The target was a radical SAM protein from Bacillales. The site addressed by the binder was a largely helical surface in the second half of the target sequence, where hydrophobic side chains lay among serines, asparagines and charged residues.

Target sequence: MEEHFSHNRRLGIPIPAFDRDWDEYSPKTQQMILFQWEKIRGRIPDRIAELEADINRKQAELSDEGNFERSCRLNSEISELASVINDLWLWYRTNQDITGKMHS

Starting design, a 72-residue minibinder: SEEEEIKKLIEEIKRALKRIEKAAKSKKDKELAEQARKAFEGYLKNGITELELLRKLFKQLQKFFERIEEEQ

Co-folded model of the target and the binder:
Amino acid sequence: MEEHFSHNRRLGIPIPAFDRDWDEYSPKTQQMILFQWEKIRGRIPDRIAELEADINRKQAELSDEGNFERSCRLNSEISELASVINDLWLWYRTNQDITGKMHS
Amino acid sequence: SEEEEIKKLIEEIKRALKRIEKAAKSKKDKELAEQARKAFEGYLKNGITELELLRKLFKQLQKFFERIEEEQ
């Protein structure tokens, strides 16, 4: 069980879901949360590869698409997938500290 | 260079979007034009500026504009 995390459907991974301020967790619980986050973080590159494969497939569909309405939908889907990938990289990097203490 | 081609194509897409937005009269065509602009802006914001993809988008916008001109 990934206590203190909640599955995010858009990102496709669990994201921190704390019920109190970080400092209110015991040191033991803090370490358990950080360990679990490192495990989740380690899945991010594979998740990105999945989304990149989805983009590649949609780009191929776009190449053969003659219907403008469908082409617009494919373009929007590619743009959204790219946005998800960018968000996953932000979560993957140390710039997003789940404790709220490392940086803004 | 490829960077110069990409920059030129981006400007051509911007111009094509403006033409389409001006020419679109029906609610459906206005919605499609807005969707196309949002997708393009999303490409730029998210770093999707590959030459082949931008060429496909430009070609689709040209076809869309031609369709609008034929219907109006």

All structures and binding effects described here were computed, and none was measured experimentally.

At the start, binder L32, Q60, L61 and F64 gathered around target F68, and binder K28 formed a salt bridge with target E69. Farther along, binder A39 and Y43 met target N75, while binder N46 and I48 lay against target A82. Each trial altered the best design so far, called the template, and edits were carried forward only when they improved on it.

Trial 1 made the edit N46G in binder helix 2. Per the model, binding moved downward. N46 had rested against target A82 and S83 and hydrogen-bonded to N86, whereas the variant could not be placed reliably. Glycine has no side chain to make those contacts and also tends to loosen helices, and either effect may have contributed.

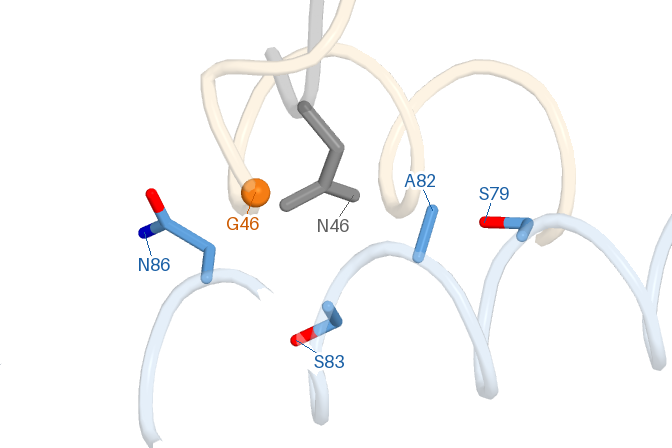
N46G is shown with the old side chain in gray, the new residue in orange, and target S79, A82, S83 and N86 in blue. These views use one predicted model apiece and draw its polar contacts as dashes; the discussion ignores those that don't recur across predictions.

In trial 2, Q35M+K56T was expected to strengthen the complex. On helix 2, Q35 had only grazed target C72 and S76, but M35 settled against C72 and R73, plausibly because its flexible, nonpolar chain suited cysteine and the aliphatic stem of arginine. On helix 3, position 56 shifted its contact from target S63 to L62. Binder Y43 also gained a hydrogen bond to the backbone of target N75. Neither edit was tested alone, and both entered the template.

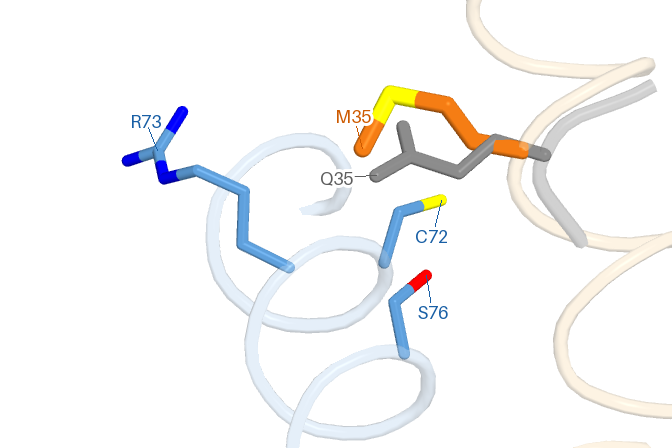
Q35M is shown with target C72, R73 and S76.

Predicted binding after A39Q+L61K, in trial 3, was much weaker. A39 on helix 2 had touched target N75, and L61 on helix 3 had touched target F68. No dependable arrangement emerged for the variant. Glutamine may have crowded a close approach between helices, or lysine may have put a charge into the hydrophobic cluster.

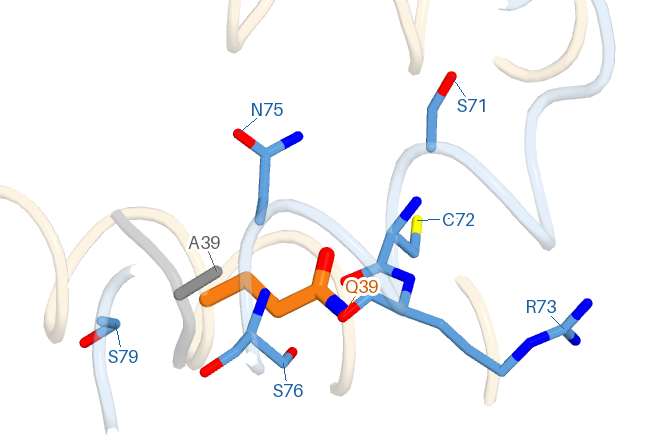
A39Q is overlaid on the template's pose, near target C72, N75, S76 and S79.

Trial 4 tested K28Q on helix 2, and the variant's computed affinity seemed about the same as the template's. The salt bridge to target E69 disappeared, and glutamine found no lasting partner. That ion pair therefore appeared to contribute little, as is common for salt bridges exposed to water. The template kept K28.

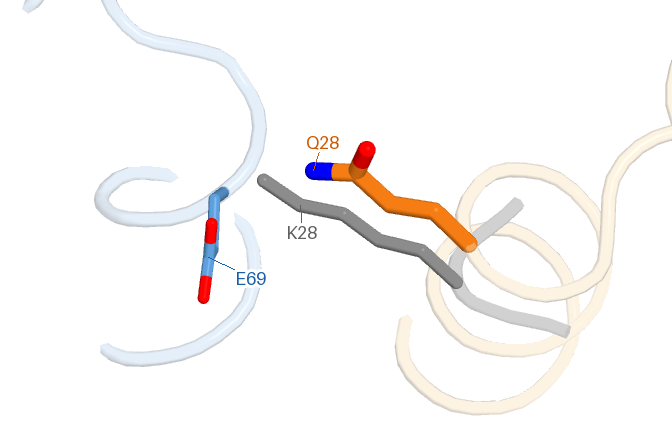
K28Q is shown with target E69.

Trial 5 introduced A36I+L61R, and modelled binding moved sharply downward. A36 on helix 2 had sat at the fringe of target F68 and C72, with binder L61 directly against F68. The variant's position was uncertain. A branched isoleucine may not have fitted, and arginine, like lysine before it, replaced a nonpolar neighbour of the ring with a charged one.

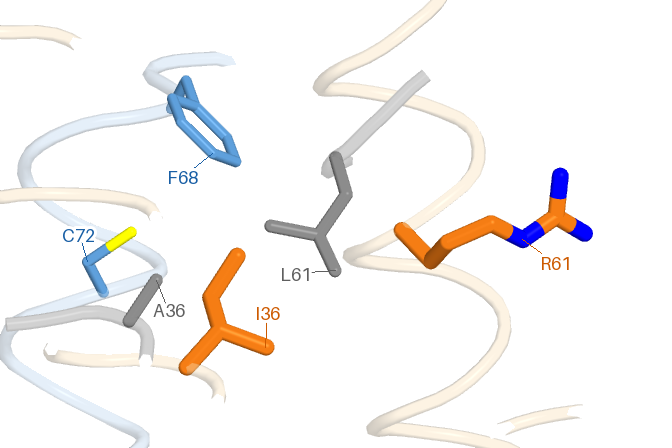
A36I+L61R is shown with target F68 and C72.

In trial 6, L32Y+F64M was expected to weaken the complex greatly. L32 on helix 2 had contacted target F68 and E69, while F64 on helix 3 also met F68. With both changed, the model found no convincing fit. The cluster probably depended on side-chain shape, although the two effects could not be separated.

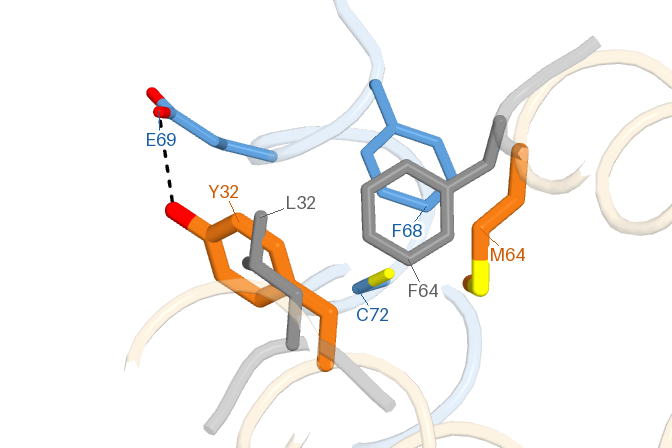
L32Y+F64M is shown with target F68, E69 and C72.

Computed binding after F64L alone, in trial 7, was much weaker. The contact between binder F64 and target F68 gave way to a complex that could not be modelled with confidence. Since leucine is also hydrophobic, this single edit suggested that the size or flat aromatic face of phenylalanine mattered.

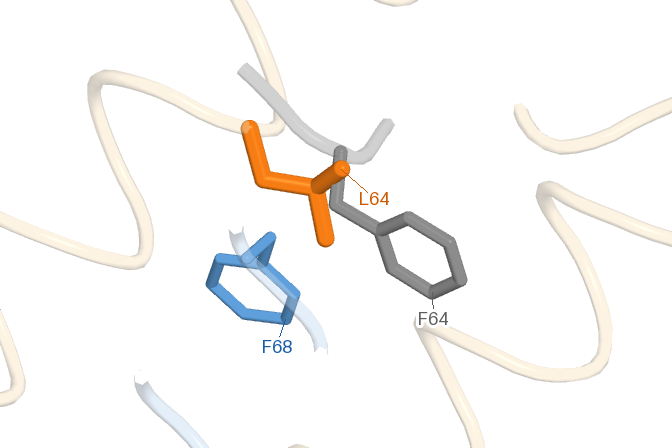
F64L is shown with target F68.

Trial 8 combined G42S+N46S on helix 2, and predicted affinity was lower than the template's. Position 42 still only brushed target S79. S46 stayed against target A82 and S83 but lacked the hydrogen bond to N86, perhaps because serine was too short. Binder I48 gained contact with target N86, while binder Y43 lost its packing and hydrogen bonds with target N75. The thinner polar network could account for the decline.

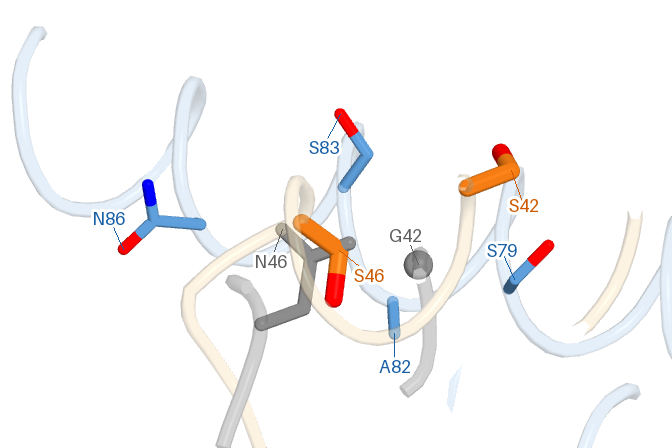
G42S+N46S is shown with target S79, A82, S83 and N86.

Trial 9 made K28R+A39S, and per the model, binding moved neither up nor down appreciably. R28 kept the salt bridge to target E69 and packed against it. S39 retained contact with target N75 and added hydrogen bonds to S76, to the C72 backbone and, through its own backbone, to S79. Binder Y43, however, lost its bond to the target N75 backbone and its contact with S79. Gains and losses may have cancelled, and neither edit was kept.

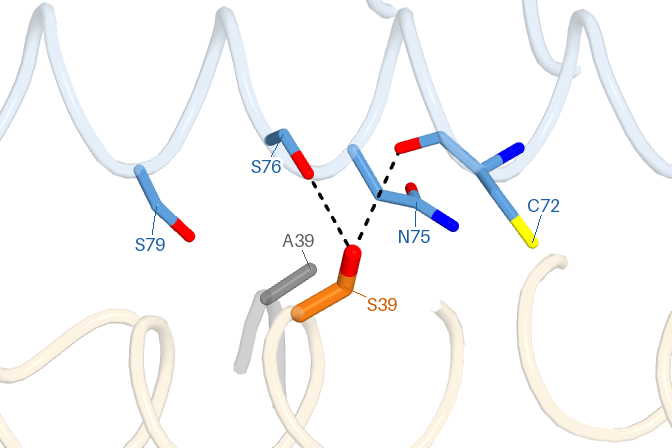
A39S is shown with target C72, N75, S76 and S79.

In trial 10, A39E+I48E was expected to weaken the complex severely. A39 had faced target N75, and I48, in the loop between helices 2 and 3, had covered target A82. The variant had no reliable placement. Burying a carboxylate without a countercharge would probably be costly at either position.

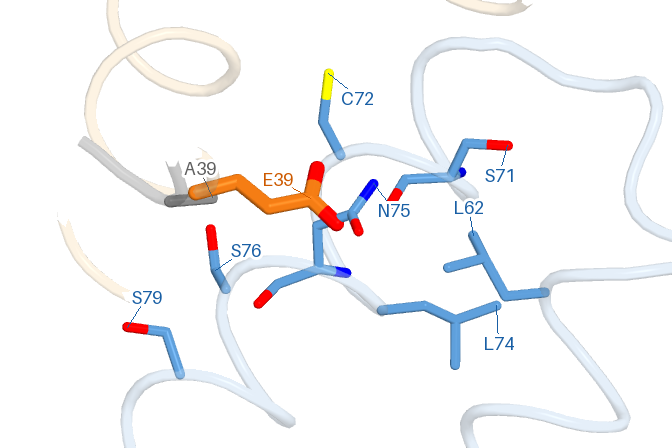
A39E is overlaid on the template's pose, near target S71, C72, N75, S76 and S79.

Predicted binding after F58L+I68L, in trial 11, was stronger. Neither helix 3 position touched the target consistently before or after, so the contacts did not explain the gain. A change in the binder's internal packing was one possibility. Both edits joined Q35M+K56T in the template.

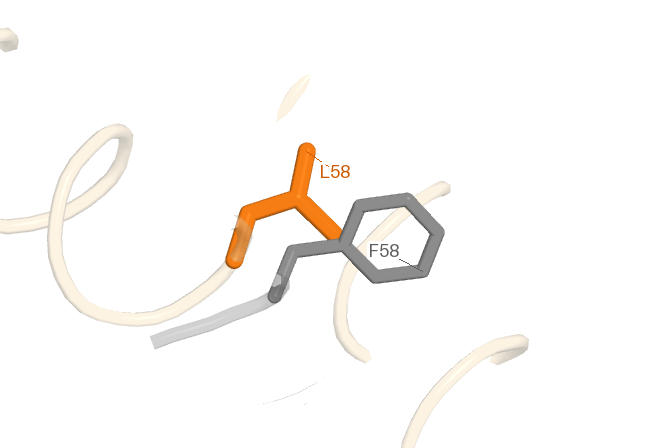
F58L is shown, with no target residue near enough to be drawn.

Trial 12 tested E52Y+F64L on helix 3, and the variant's modelled affinity was far lower than the template's. E52 had made only glancing contact with target S63, whereas F64 had lain against target F68. No trustworthy complex resulted. F64L had been damaging alone and could explain this loss, leaving the effect of tyrosine unknown.

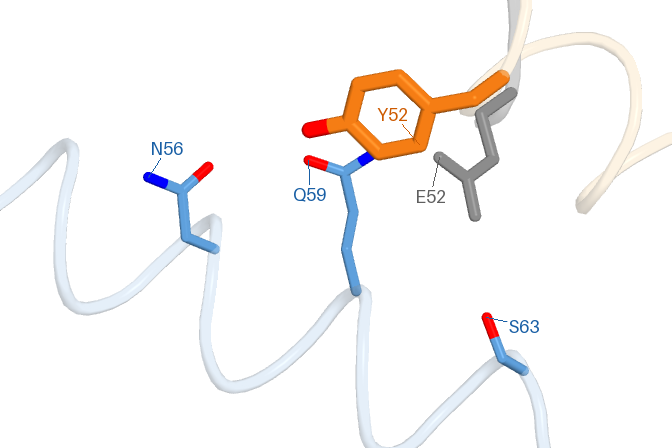
E52Y is overlaid on the template's pose, near target N56, Q59 and S63.

Trial 13 introduced L32W+N46L, and computed binding moved steeply downward. L32 had nestled among target F68, E69 and C72, and N46 had bonded to target N86 through both side chain and backbone. The variant could not be positioned with confidence. Tryptophan may have been too bulky, and leucine lacked the hydrogen-bonding amide of asparagine.

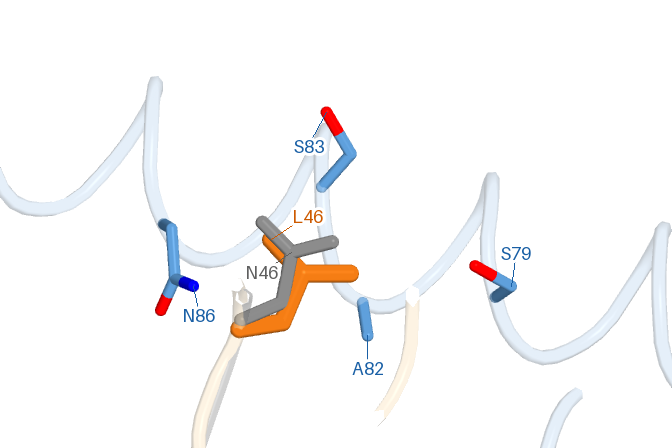
N46L is overlaid on the template's pose, near target S79, A82, S83 and N86.

In trial 14, L32E+I48L was expected to weaken the complex. E32 kept target F68 and E69 but lost C72, while L48 reached target I78 as well as A82. Binder M35, A36 and Q60 gained packing. Binder Y43, however, lost target I78 and its bond to the N75 backbone, and binder E50 lost a hydrogen bond to target Q59. Placing a negative charge beside target E69 and the F68 ring may have outweighed the gains.

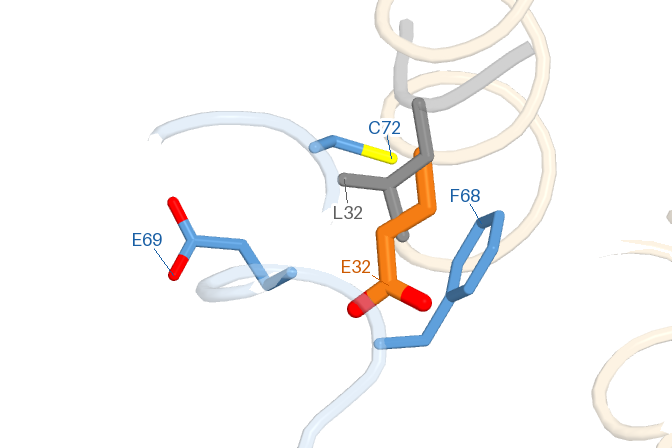
L32E is shown with target F68, E69 and C72.

Modelled binding after Y43Q+N46V, in trial 15, was much weaker. On helix 2, Q43 still hydrogen-bonded to target N75 and made a backbone bond to S79, but lost the tyrosine's packing against I78 and S79 and its bond to the N75 backbone. V46 touched target A82 and S83 without bonding to N86. A new contact between binder A36 and target F68 apparently did not compensate for the missing ring and amide.

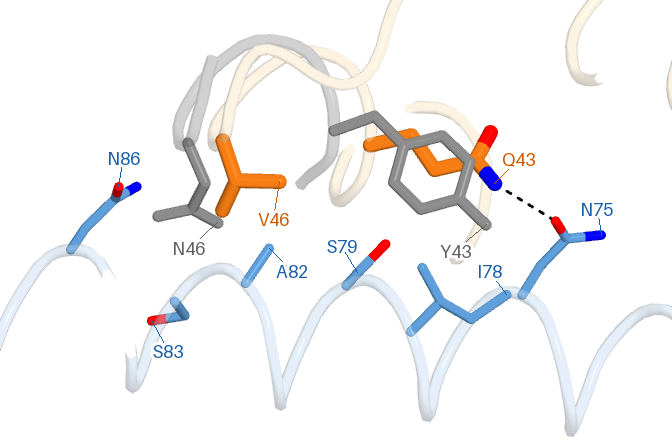
Y43Q+N46V is shown with target N75, I78, S79, A82, S83 and N86.

Trial 16 paired A39H+K63S, and predicted affinity was far below the template's. A39 had sat against target N75, while K63 on helix 3 had no regular target partner. The variant's docking was unresolved. Crowding by histidine was the likelier cause, consistent with the glutamine and glutamate variants at position 39, although an effect of serine on helix stability was not excluded.

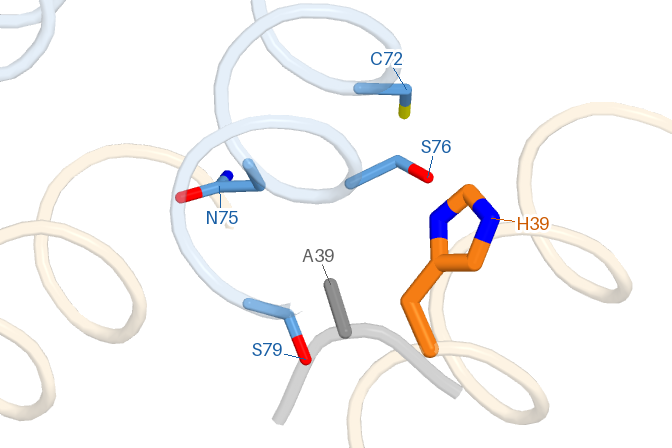
A39H is shown with target C72, N75, S76 and S79.

Trial 17 made L32F+A36G, and per the model, binding fell markedly. L32 had packed against target F68, E69 and C72, with binder A36 at the edge of that patch. No secure fit was found. Phenylalanine may have overfilled the leucine's space, or glycine may have destabilized helix 2.

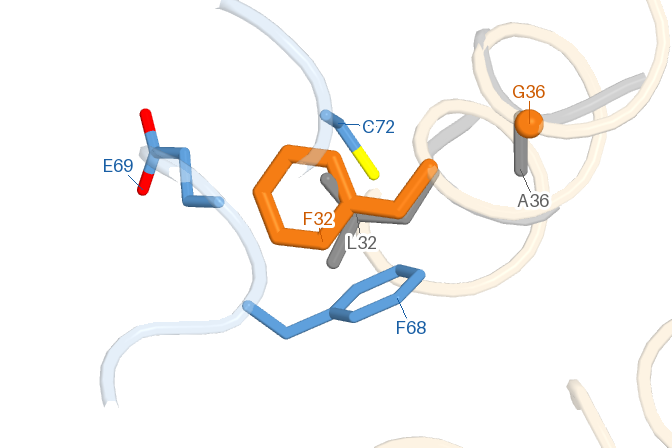
L32F+A36G is shown with target F68, E69 and C72.

In trial 18, F65Y was expected to leave the complex essentially unchanged. Neither side chain at this helix 3 position engaged the target steadily, so the added hydroxyl had no evident partner there. Binder Q60 gained contact with target L62 without clear benefit, and the template kept F65.

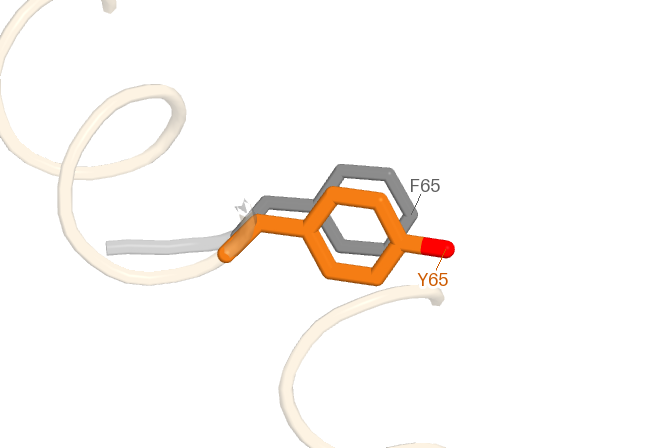
F65Y is shown, with no target residue near enough to be drawn.

Predicted binding after I48F, in trial 19, was much stronger. The loop isoleucine had touched only target A82, whereas phenylalanine spanned I55, I78 and A82. Binder A39 also gained a backbone hydrogen bond to target S79, and binder Q60 bonded to the backbone of target E65. The larger ring probably covered a hydrophobic patch that isoleucine had left partly open. The edit was kept.

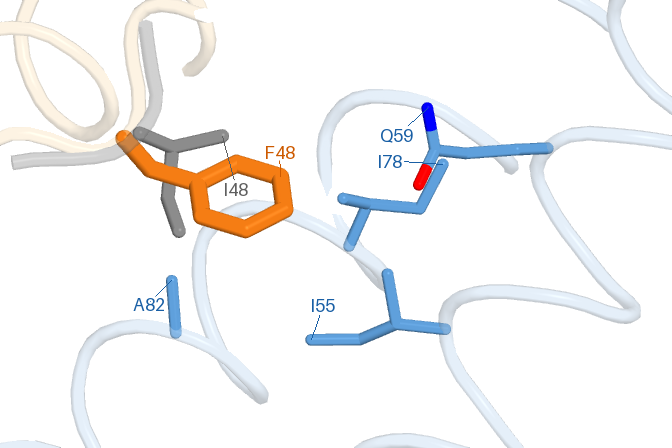
I48F is shown with target I55, Q59, I78 and A82.

The best design overall carried Q35M+I48F+K56T+F58L+I68L. It was predicted to bind far better than the starting design, and its interface was modelled with confidence.

Final sequence: SEEEEIKKLIEEIKRALKRIEKAAKSKKDKELAEMARKAFEGYLKNGFTELELLRTLLKQLQKFFERLEEEQ

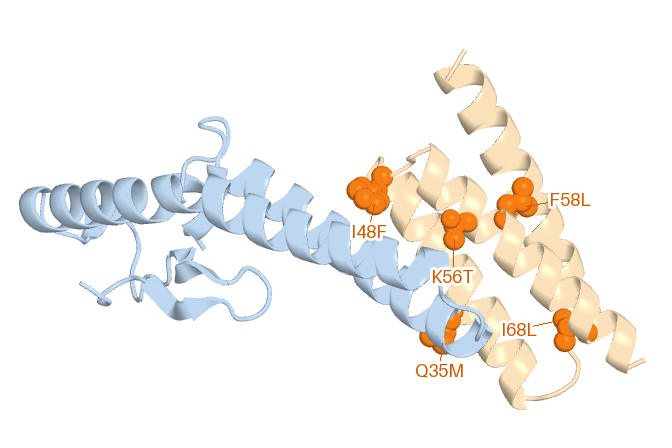
The final complex is shown with the target in pale blue, the binder in pale orange, and side chains that differ from the start as orange spheres.

The predictions favored a binder that covered two hydrophobic patches and hydrogen-bonded along the target helix running between them. Around target F68, they favored leucines at binder positions 32 and 61 and phenylalanine at 64, with binder Q60 bonding to target S71 and the backbone of L62 and E65. Over target I55, I78 and A82, they favored phenylalanine at binder position 48. The polar contacts were best served by tyrosine at 43 against target N75, asparagine at 46 against target N86, and a small residue at 39, where alanine or serine fitted. Binder M35 and T56 helped as a pair, as did L58 and L68 away from the interface, while the salt bridge from binder K28 was dispensable.

The predictions argued most directly against F64L and N46G, each tested alone. On the less certain evidence of paired edits, they also disfavored aromatic or acidic residues at binder position 32, isoleucine or glycine at 36, large residues at 39, loss of the ring at 43, other replacements of N46, and charge at 48 or 61.